A nanobody against a DUF3368 domain-containing protein

A tryptophan is the most distinctive residue at the site we are looking at. It lies in a helical stretch near a tyrosine, on a surface otherwise rich in glutamate, lysine and arginine. The target is a DUF3368 domain-containing protein from Eubacteriales, possibly just one domain of it, and our binder is a nanobody of 124 residues.

Here is the target: MAAVSDATVLIALARIGYLWLLEELWDSVVIPEAVHQEVMRGFLGKDEITEAINSNWIKVQKVQNQRMVRFLQSNLRGRGECECIILAEEISAKVVLVDDKKARKVAQQGSVEVIGTLGLLALAVKEKVLSKKEAVEGIRLLMENEFRLSDSVIQRTISLFDEI

And here is the starting nanobody: QVQLQESGGGLVQTGGSLRLSCKASGRTLSSYTMAWSRQAPGKQREFVASIIASNGKTYYSGSVKGRFTVSRDNAKETVYLQMNDLKPEDSAVYYCAAADESGSRRVLSLYDYWGRGTQVTVSS

The two are predicted to dock like this:
Amino acid sequence: MAAVSDATVLIALARIGYLWLLEELWDSVVIPEAVHQEVMRGFLGKDEITEAINSNWIKVQKVQNQRMVRFLQSNLRGRGECECIILAEEISAKVVLVDDKKARKVAQQGSVEVIGTLGLLALAVKEKVLSKKEAVEGIRLLMENEFRLSDSVIQRTISLFDEI
Amino acid sequence: QVQLQESGGGLVQTGGSLRLSCKASGRTLSSYTMAWSRQAPGKQREFVASIIASNGKTYYSGSVKGRFTVSRDNAKETVYLQMNDLKPEDSAVYYCAAADESGSRRVLSLYDYWGRGTQVTVSS
Repeated sequence: MAAVSDATVLIALARIGYLWLLEELWDSVVIPEAVHQEVMRGFLGKDEITEAINSNWIKVQKVQNQRMVRFLQSNLRGRGECECIILAEEISAKVVLVDDKKARKVAQQGSVEVIGTLGLLALAVKEKVLSKKEAVEGIRLLMENEFRLSDSVIQRTISLFDEI
Repeated sequence: QVQLQESGGGLVQTGGSLRLSCKASGRTLSSYTMAWSRQAPGKQREFVASIIASNGKTYYSGSVKGRFTVSRDNAKETVYLQMNDLKPEDSAVYYCAAADESGSRRVLSLYDYWGRGTQVTVSS
């Protein structure tokens, strides 16, 4: 079972030291070349993500249907997000990890499950990979690292921790 | 309060072994989940291994799994990290840490008490 991830989700998790969650939740994570290039251009989380690639649990893969990527780019700004959506279809991925609101709506029109960074923390609690305390700490660390979250999304996520 | 003191670091050649010790004082070790972390120059501190207070379960980072073993001796108030098949990438300052019994498997910011560290240098 593979997940496809956008750069924002990877960087957010790497910055707070939670990138390992992806390995625990899925056997492998696949990222398109555009996402790989975004990560390599930055500073934050790069070392941790590079180590995951070298250890082969994050895999970089080319998107074949570049015509569809260009089509999606007329509606979405980020090439990484567009490549994630198309790659997920090409490999029949179970889930796409993406935070951008518009990209999430586009991905949801397919048959793939769409999860953002906070939804990932909730899933990790449900799967007993994280305790509730660890997930709340993750939210605190995300906010300290300037990850911008609406209050309603935060409260909804915290309420999911209590249901589990 | 618990006070932690690491020892056993040093210089070792690639393929070699070391055993680190972390002695606890001040309070009974058996109540704490214990972890080892490490930090190389210019890098973020990273999780290495932990041993959970309540059930003795151990967790390892992917980079050390199969090579490192964490263990505890509550009678001696000591936690150990046995490091086998050492690589140059393992060179770092190694820190011992403690958290309440409810503790964290791998989340280092939830560890309340930290040692001063011991240097491990693996030569090629």

All the structures and binding effects we discuss are predicted by computation, and none has been measured. Numbering runs sequentially along each chain, with no antibody scheme.

At the start, the nanobody binds in the model mainly through its CDR3 loop. Its Ser104 hydrogen-bonds to the target's Glu134, and its Arg105 to the backbone of Lys128 and Val129. Further along the loop, Arg106 rests on the target's Trp20, Val107 lies against Tyr18 and Glu134, Ser109 hydrogen-bonds to Glu137, and Leu110 covers Lys133, Glu134 and Glu137. Each step edits the best design so far, which we call the parent sequence, and the edits are always in the nanobody.

We begin with Thr33→Ser + Leu110→Val, after which predicted binding is far worse than that of the parent sequence. Thr33, in CDR1, has no stable contact to lose, whereas Leu110 lies across three target side chains. The variant has no reliable bound structure. A shorter valine may fail to cover that patch, but we cannot separate the two edits.

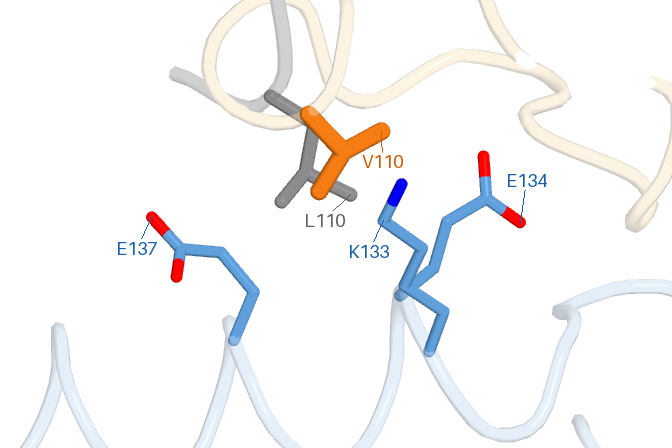
Leu110→Val beside the target's Lys133, Glu134 and Glu137, with the old side chain in gray, the new one in orange and target residues in blue. These views use one predicted model apiece and draw its polar contacts as dashes; the text counts only contacts that most of the models share.

Once Glu101→Ser is made in CDR3, the nanobody is expected to grip the target far more loosely. The model no longer places it with confidence. Since Glu101 has no lasting contact with the target in this parent, the contacts do not explain the loss.

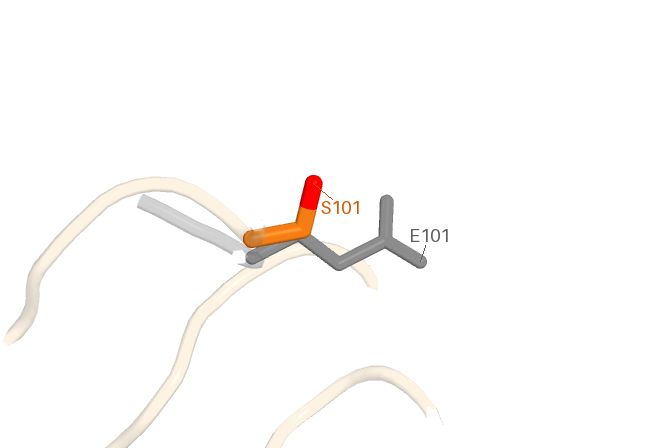
Glu101→Ser, with no target residue close enough to be drawn.

For Asn55→Asp + Gly103→Asp, the computed effect on binding is favorable. Position 55, in CDR2, has no steady contact before or after. Gly103 has none either, but Asp103 settles against the target's Ser131 and hydrogen-bonds to it through backbone. The nanobody's Arg105 now also touches Ser131, though it gives up its bond to Val129. Val107 gains a backbone hydrogen bond to the target's Glu134, and framework Lys43 forms a salt bridge with the target's Glu51. Replacing a flexible glycine may steady the loop, although neither edit is tested alone. Both go forward into the new parent sequence.

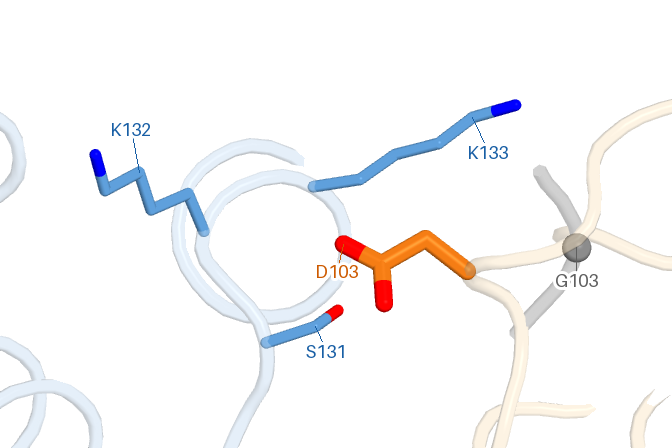
Gly103→Asp near the target's Ser131, Lys132 and Lys133, with the old binder laid onto the new pose.

Now we examine Asp103→Pro + Arg105→Leu. Modelled binding is greatly diminished, and no dependable complex emerges. In the parent, both residues touch the target's Ser131, and Arg105 also bonds to the backbone of Lys128. Proline restricts the loop and leucine has no polar tip, so either could contribute.

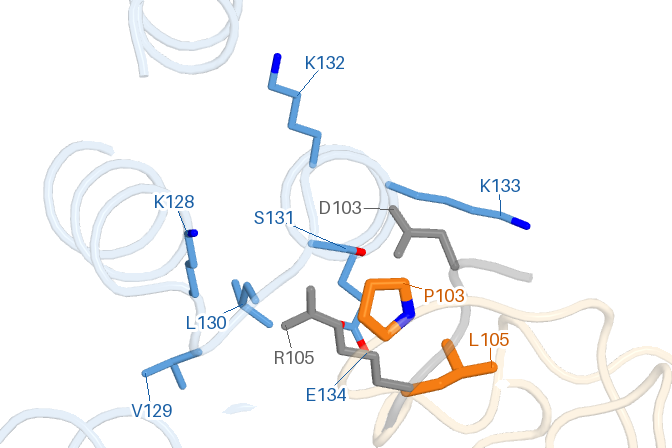
Asp103→Pro + Arg105→Leu beside the target's stretch from Lys128 to Glu134.

Relative to the parent sequence, Arg105→Ile is predicted to bind far worse. Isoleucine keeps the backbone hydrogen bond to the target's Glu134 and nestles against Val129 and Leu130. But the bond to Lys128 and the contact with Ser131 disappear, as does the nanobody's Lys43 salt bridge. Hydrophobic packing seems a poor substitute for a long side chain that can donate a hydrogen bond to the target's backbone.

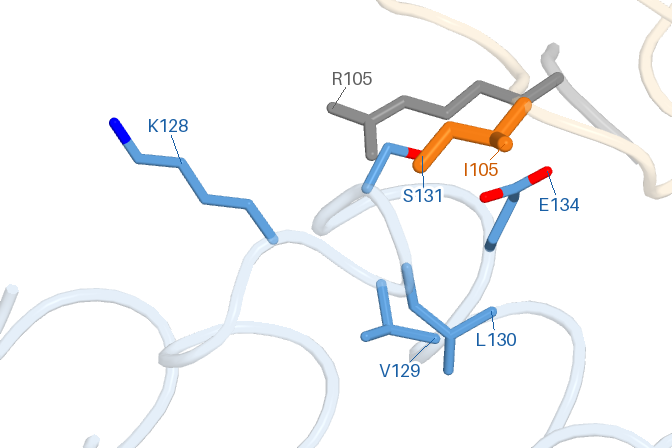
Arg105→Ile with the target's Lys128, Val129, Leu130, Ser131 and Glu134.

When Val107→Ile is applied, the modelled hold on the target weakens. The extra carbon reaches the target's Trp20, while contact with Tyr18 and Glu134 remains. However, the backbone hydrogen bond to Glu134 goes, and the nanobody's Arg105 leaves Ser131. I would infer that the larger side chain nudges the loop out of position.

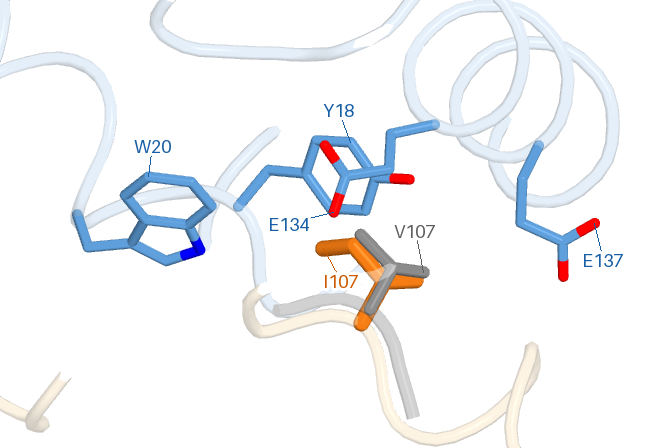
Val107→Ile among the target's Tyr18, Trp20, Glu134 and Glu137.

Binding after Arg105→Ile + Leu110→Gly is computed to be far worse than the parent's, with no trustworthy placement on the target. The pair removes the arginine that reaches the target's Lys128 and the leucine that covers Lys133, Glu134 and Glu137. Isoleucine at 105 is very costly by itself, so we cannot tell what glycine adds.

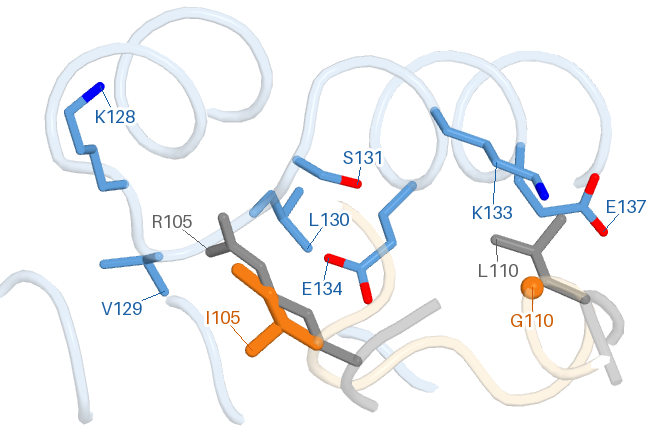
Arg105→Ile + Leu110→Gly with target residues including Lys128, Lys133, Glu134 and Glu137.

With Ser104→Pro in place, the nanobody is predicted to hold on much more loosely. In this parent the serine only grazes the target's Glu134, and proline does the same. The losses lie elsewhere in the nanobody: Arg105 and Val107 both lose their backbone hydrogen bonds to Glu134, and Lys43 loses its salt bridge. Proline's ring probably forces the loop into a shape that cannot offer those bonds.

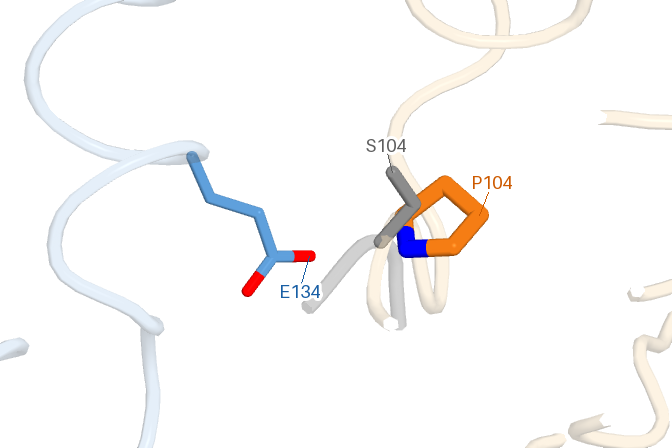
Ser104→Pro next to the target's Glu134.

The predicted effect of Asp103→Ser + Arg106→Tyr is unfavorable. Ser103 keeps the backbone hydrogen bond to the target's Ser131, while its packing shifts to Lys133. Tyr106, like the arginine, rests on the target's Trp20 and bonds through backbone to Glu134. But the parent's Arg106 also forms a salt bridge with Glu24, which a neutral tyrosine cannot do. That is a plausible cause, though the edits come together.

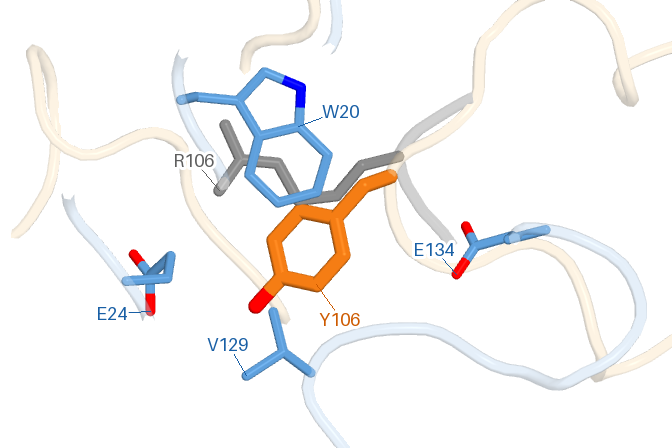
Arg106→Tyr with the target's Trp20, Glu24, Val129 and Glu134.

Here we examine Glu101→Ser again, now on the parent carrying Asp55 and Asp103. Predicted binding is enhanced. In this background Glu101 lies against the target's Lys133 and forms a salt bridge with it. Serine only brushes that lysine, and the nanobody's Asp103 packs against it instead. Perhaps the two acidic residues were competing for one partner, which would not apply when 103 was glycine. The same edit can thus go either way depending on its neighbors. Ser101 joins the parent sequence.

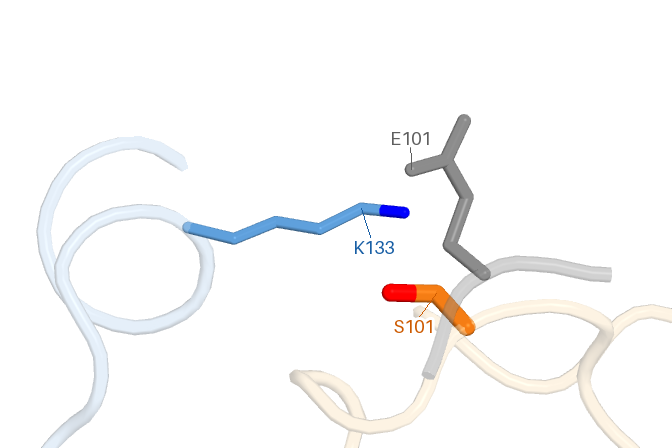
Glu101→Ser beside the target's Lys133.

Compared with this parent, Ser101→Phe is expected to bind far worse. The ring makes fuller contact with the target's Lys133 than serine does, and no lost contact accounts for the result. A bulky hydrophobic group may simply be ill suited to this charged spot.

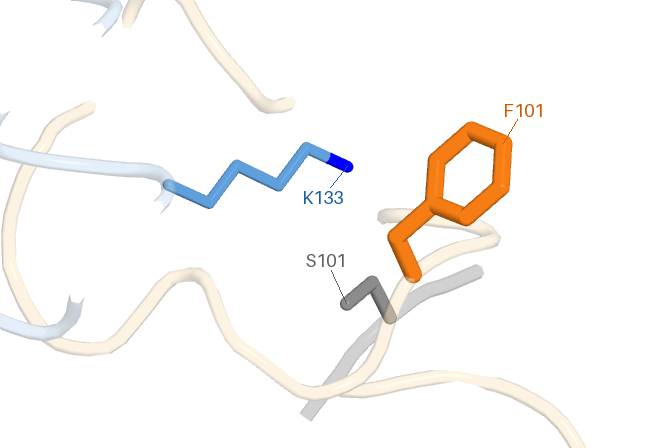
Ser101→Phe beside the target's Lys133.

When Arg106→Thr is applied, the predicted attachment weakens sharply, and the model finds no convincing bound arrangement. Arginine can lie along the target's Trp20 while reaching the negative charge of Glu24. Threonine is short and neutral, so it probably does neither job.

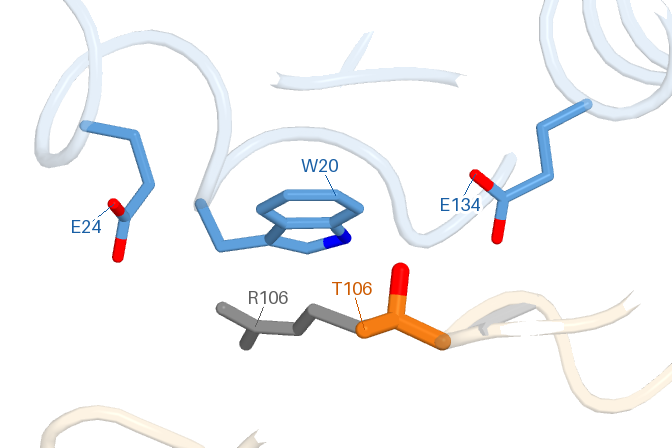
Arg106→Thr near the target's Trp20, Glu24 and Glu134, with the variant laid onto the earlier design's pose.

After Arg105→Leu, modelled binding is worse than that of the parent sequence. Leucine preserves the contacts with the target's Ser131 and Glu134, including the backbone bond, but loses the hydrogen bond to Lys128. The nanobody's Asp103 also stops packing against Ser131, and its framework Glu46 comes close to the like charge of the target's Glu51. As with isoleucine, the missing polar tip is a likely cause.

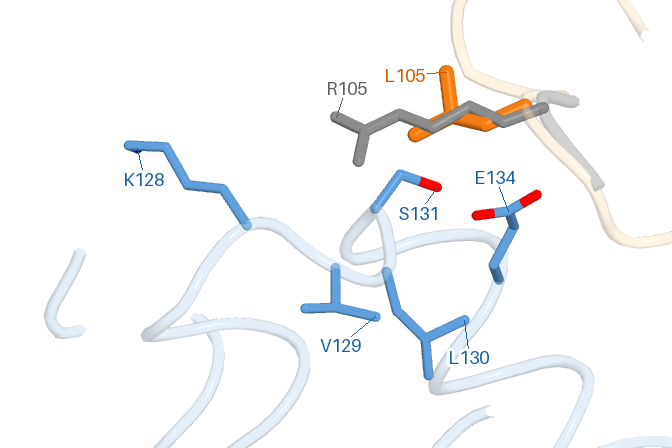
Arg105→Leu with the target's Lys128, Ser131 and Glu134.

Once Arg105→Glu is made, the computed grip is far looser. Glu105 keeps its backbone bond to the target's Glu134, but puts a negative charge beside it and makes no bond to Lys128. The nanobody's Arg106 and Val107 lose their own backbone bonds to Glu134, and Asp103 loses its packing on Ser131. Repulsion probably unsettles the whole stretch.

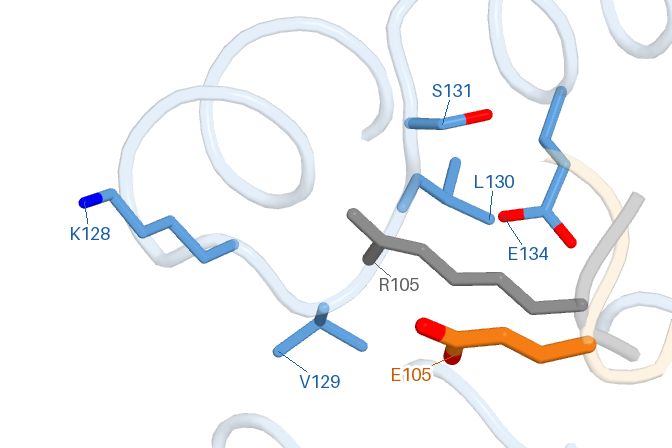
Arg105→Glu with the target's Lys128, Ser131 and Glu134.

For Ser109→Ala, the predicted effect is strongly unfavorable. Alanine still touches the target's Glu137, but the serine's hydrogen bond is gone, and no other contact changes. That points to the value of a hydrogen-bond donor facing this carboxylate.

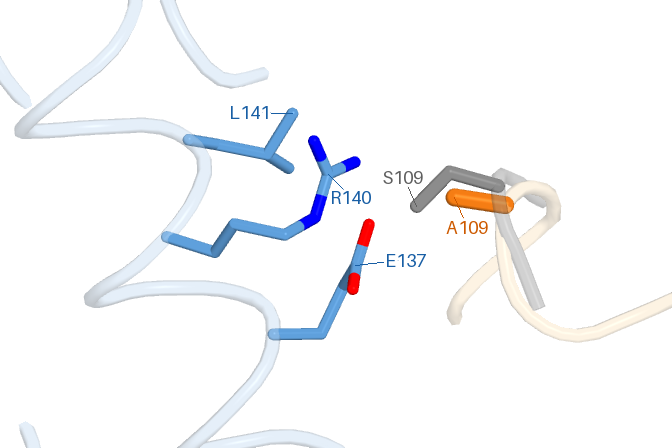
Ser109→Ala near the target's Glu137, Arg140 and Leu141.

Now we take Ser104→Thr + Ser109→Asn, which leaves predicted binding about the same. Threonine, like serine, just skims the target's Lys133 and Glu134. Asparagine keeps the hydrogen bond to Glu137 and adds packing against Glu137 and Leu141, while the nanobody's Asp103 loses its packing on Ser131. This fits the need for a donor at 109, though the edits could offset each other. The parent stays as it is.

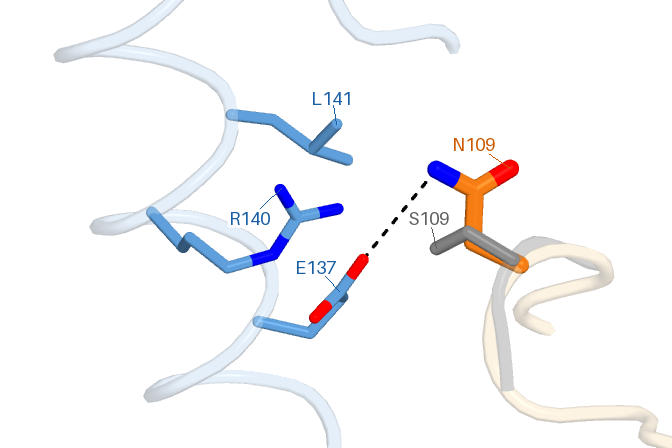
Ser109→Asn near the target's Glu137, Arg140 and Leu141.

The best design overall carries Asn55→Asp + Glu101→Ser + Gly103→Asp. It is predicted to bind far better than the start, with moderate confidence in the modelled interface.

Here is its sequence: QVQLQESGGGLVQTGGSLRLSCKASGRTLSSYTMAWSRQAPGKQREFVASIIASDGKTYYSGSVKGRFTVSRDNAKETVYLQMNDLKPEDSAVYYCAAADSSDSRRVLSLYDYWGRGTQVTVSS

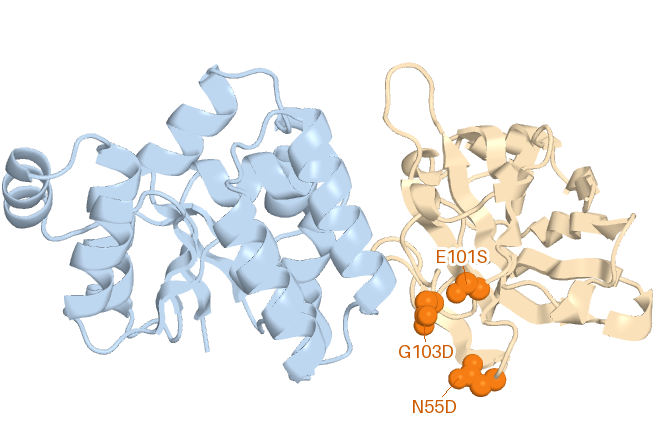
The whole final complex, with the target in pale blue, the binder in pale orange and the side chains that differ from the start as orange spheres.

So what does this target want? The predictions favor a CDR3 loop whose backbone at 105, 106 and 107 can hydrogen-bond to the target's Glu134. They favor arginine at 105 to reach the backbone of Lys128, and arginine at 106 to span Trp20 and Glu24. Position 107 does better with valine than isoleucine against Tyr18, and 109 needs a donor for Glu137, such as serine or perhaps asparagine. Leucine at 110 is worth keeping, though it is never changed alone. Aspartate at 103 suits the target's Ser131 and Lys133, and with it in place a small serine is preferred at 101. Framework Lys43 adds a salt bridge to the target's Glu51.

The predictions argue against proline at 104, an aromatic ring at 101, hydrophobic or acidic replacements at 105, and a short neutral residue at 106. Extra packing does not appear to repay the loss of a well-placed hydrogen bond on this surface.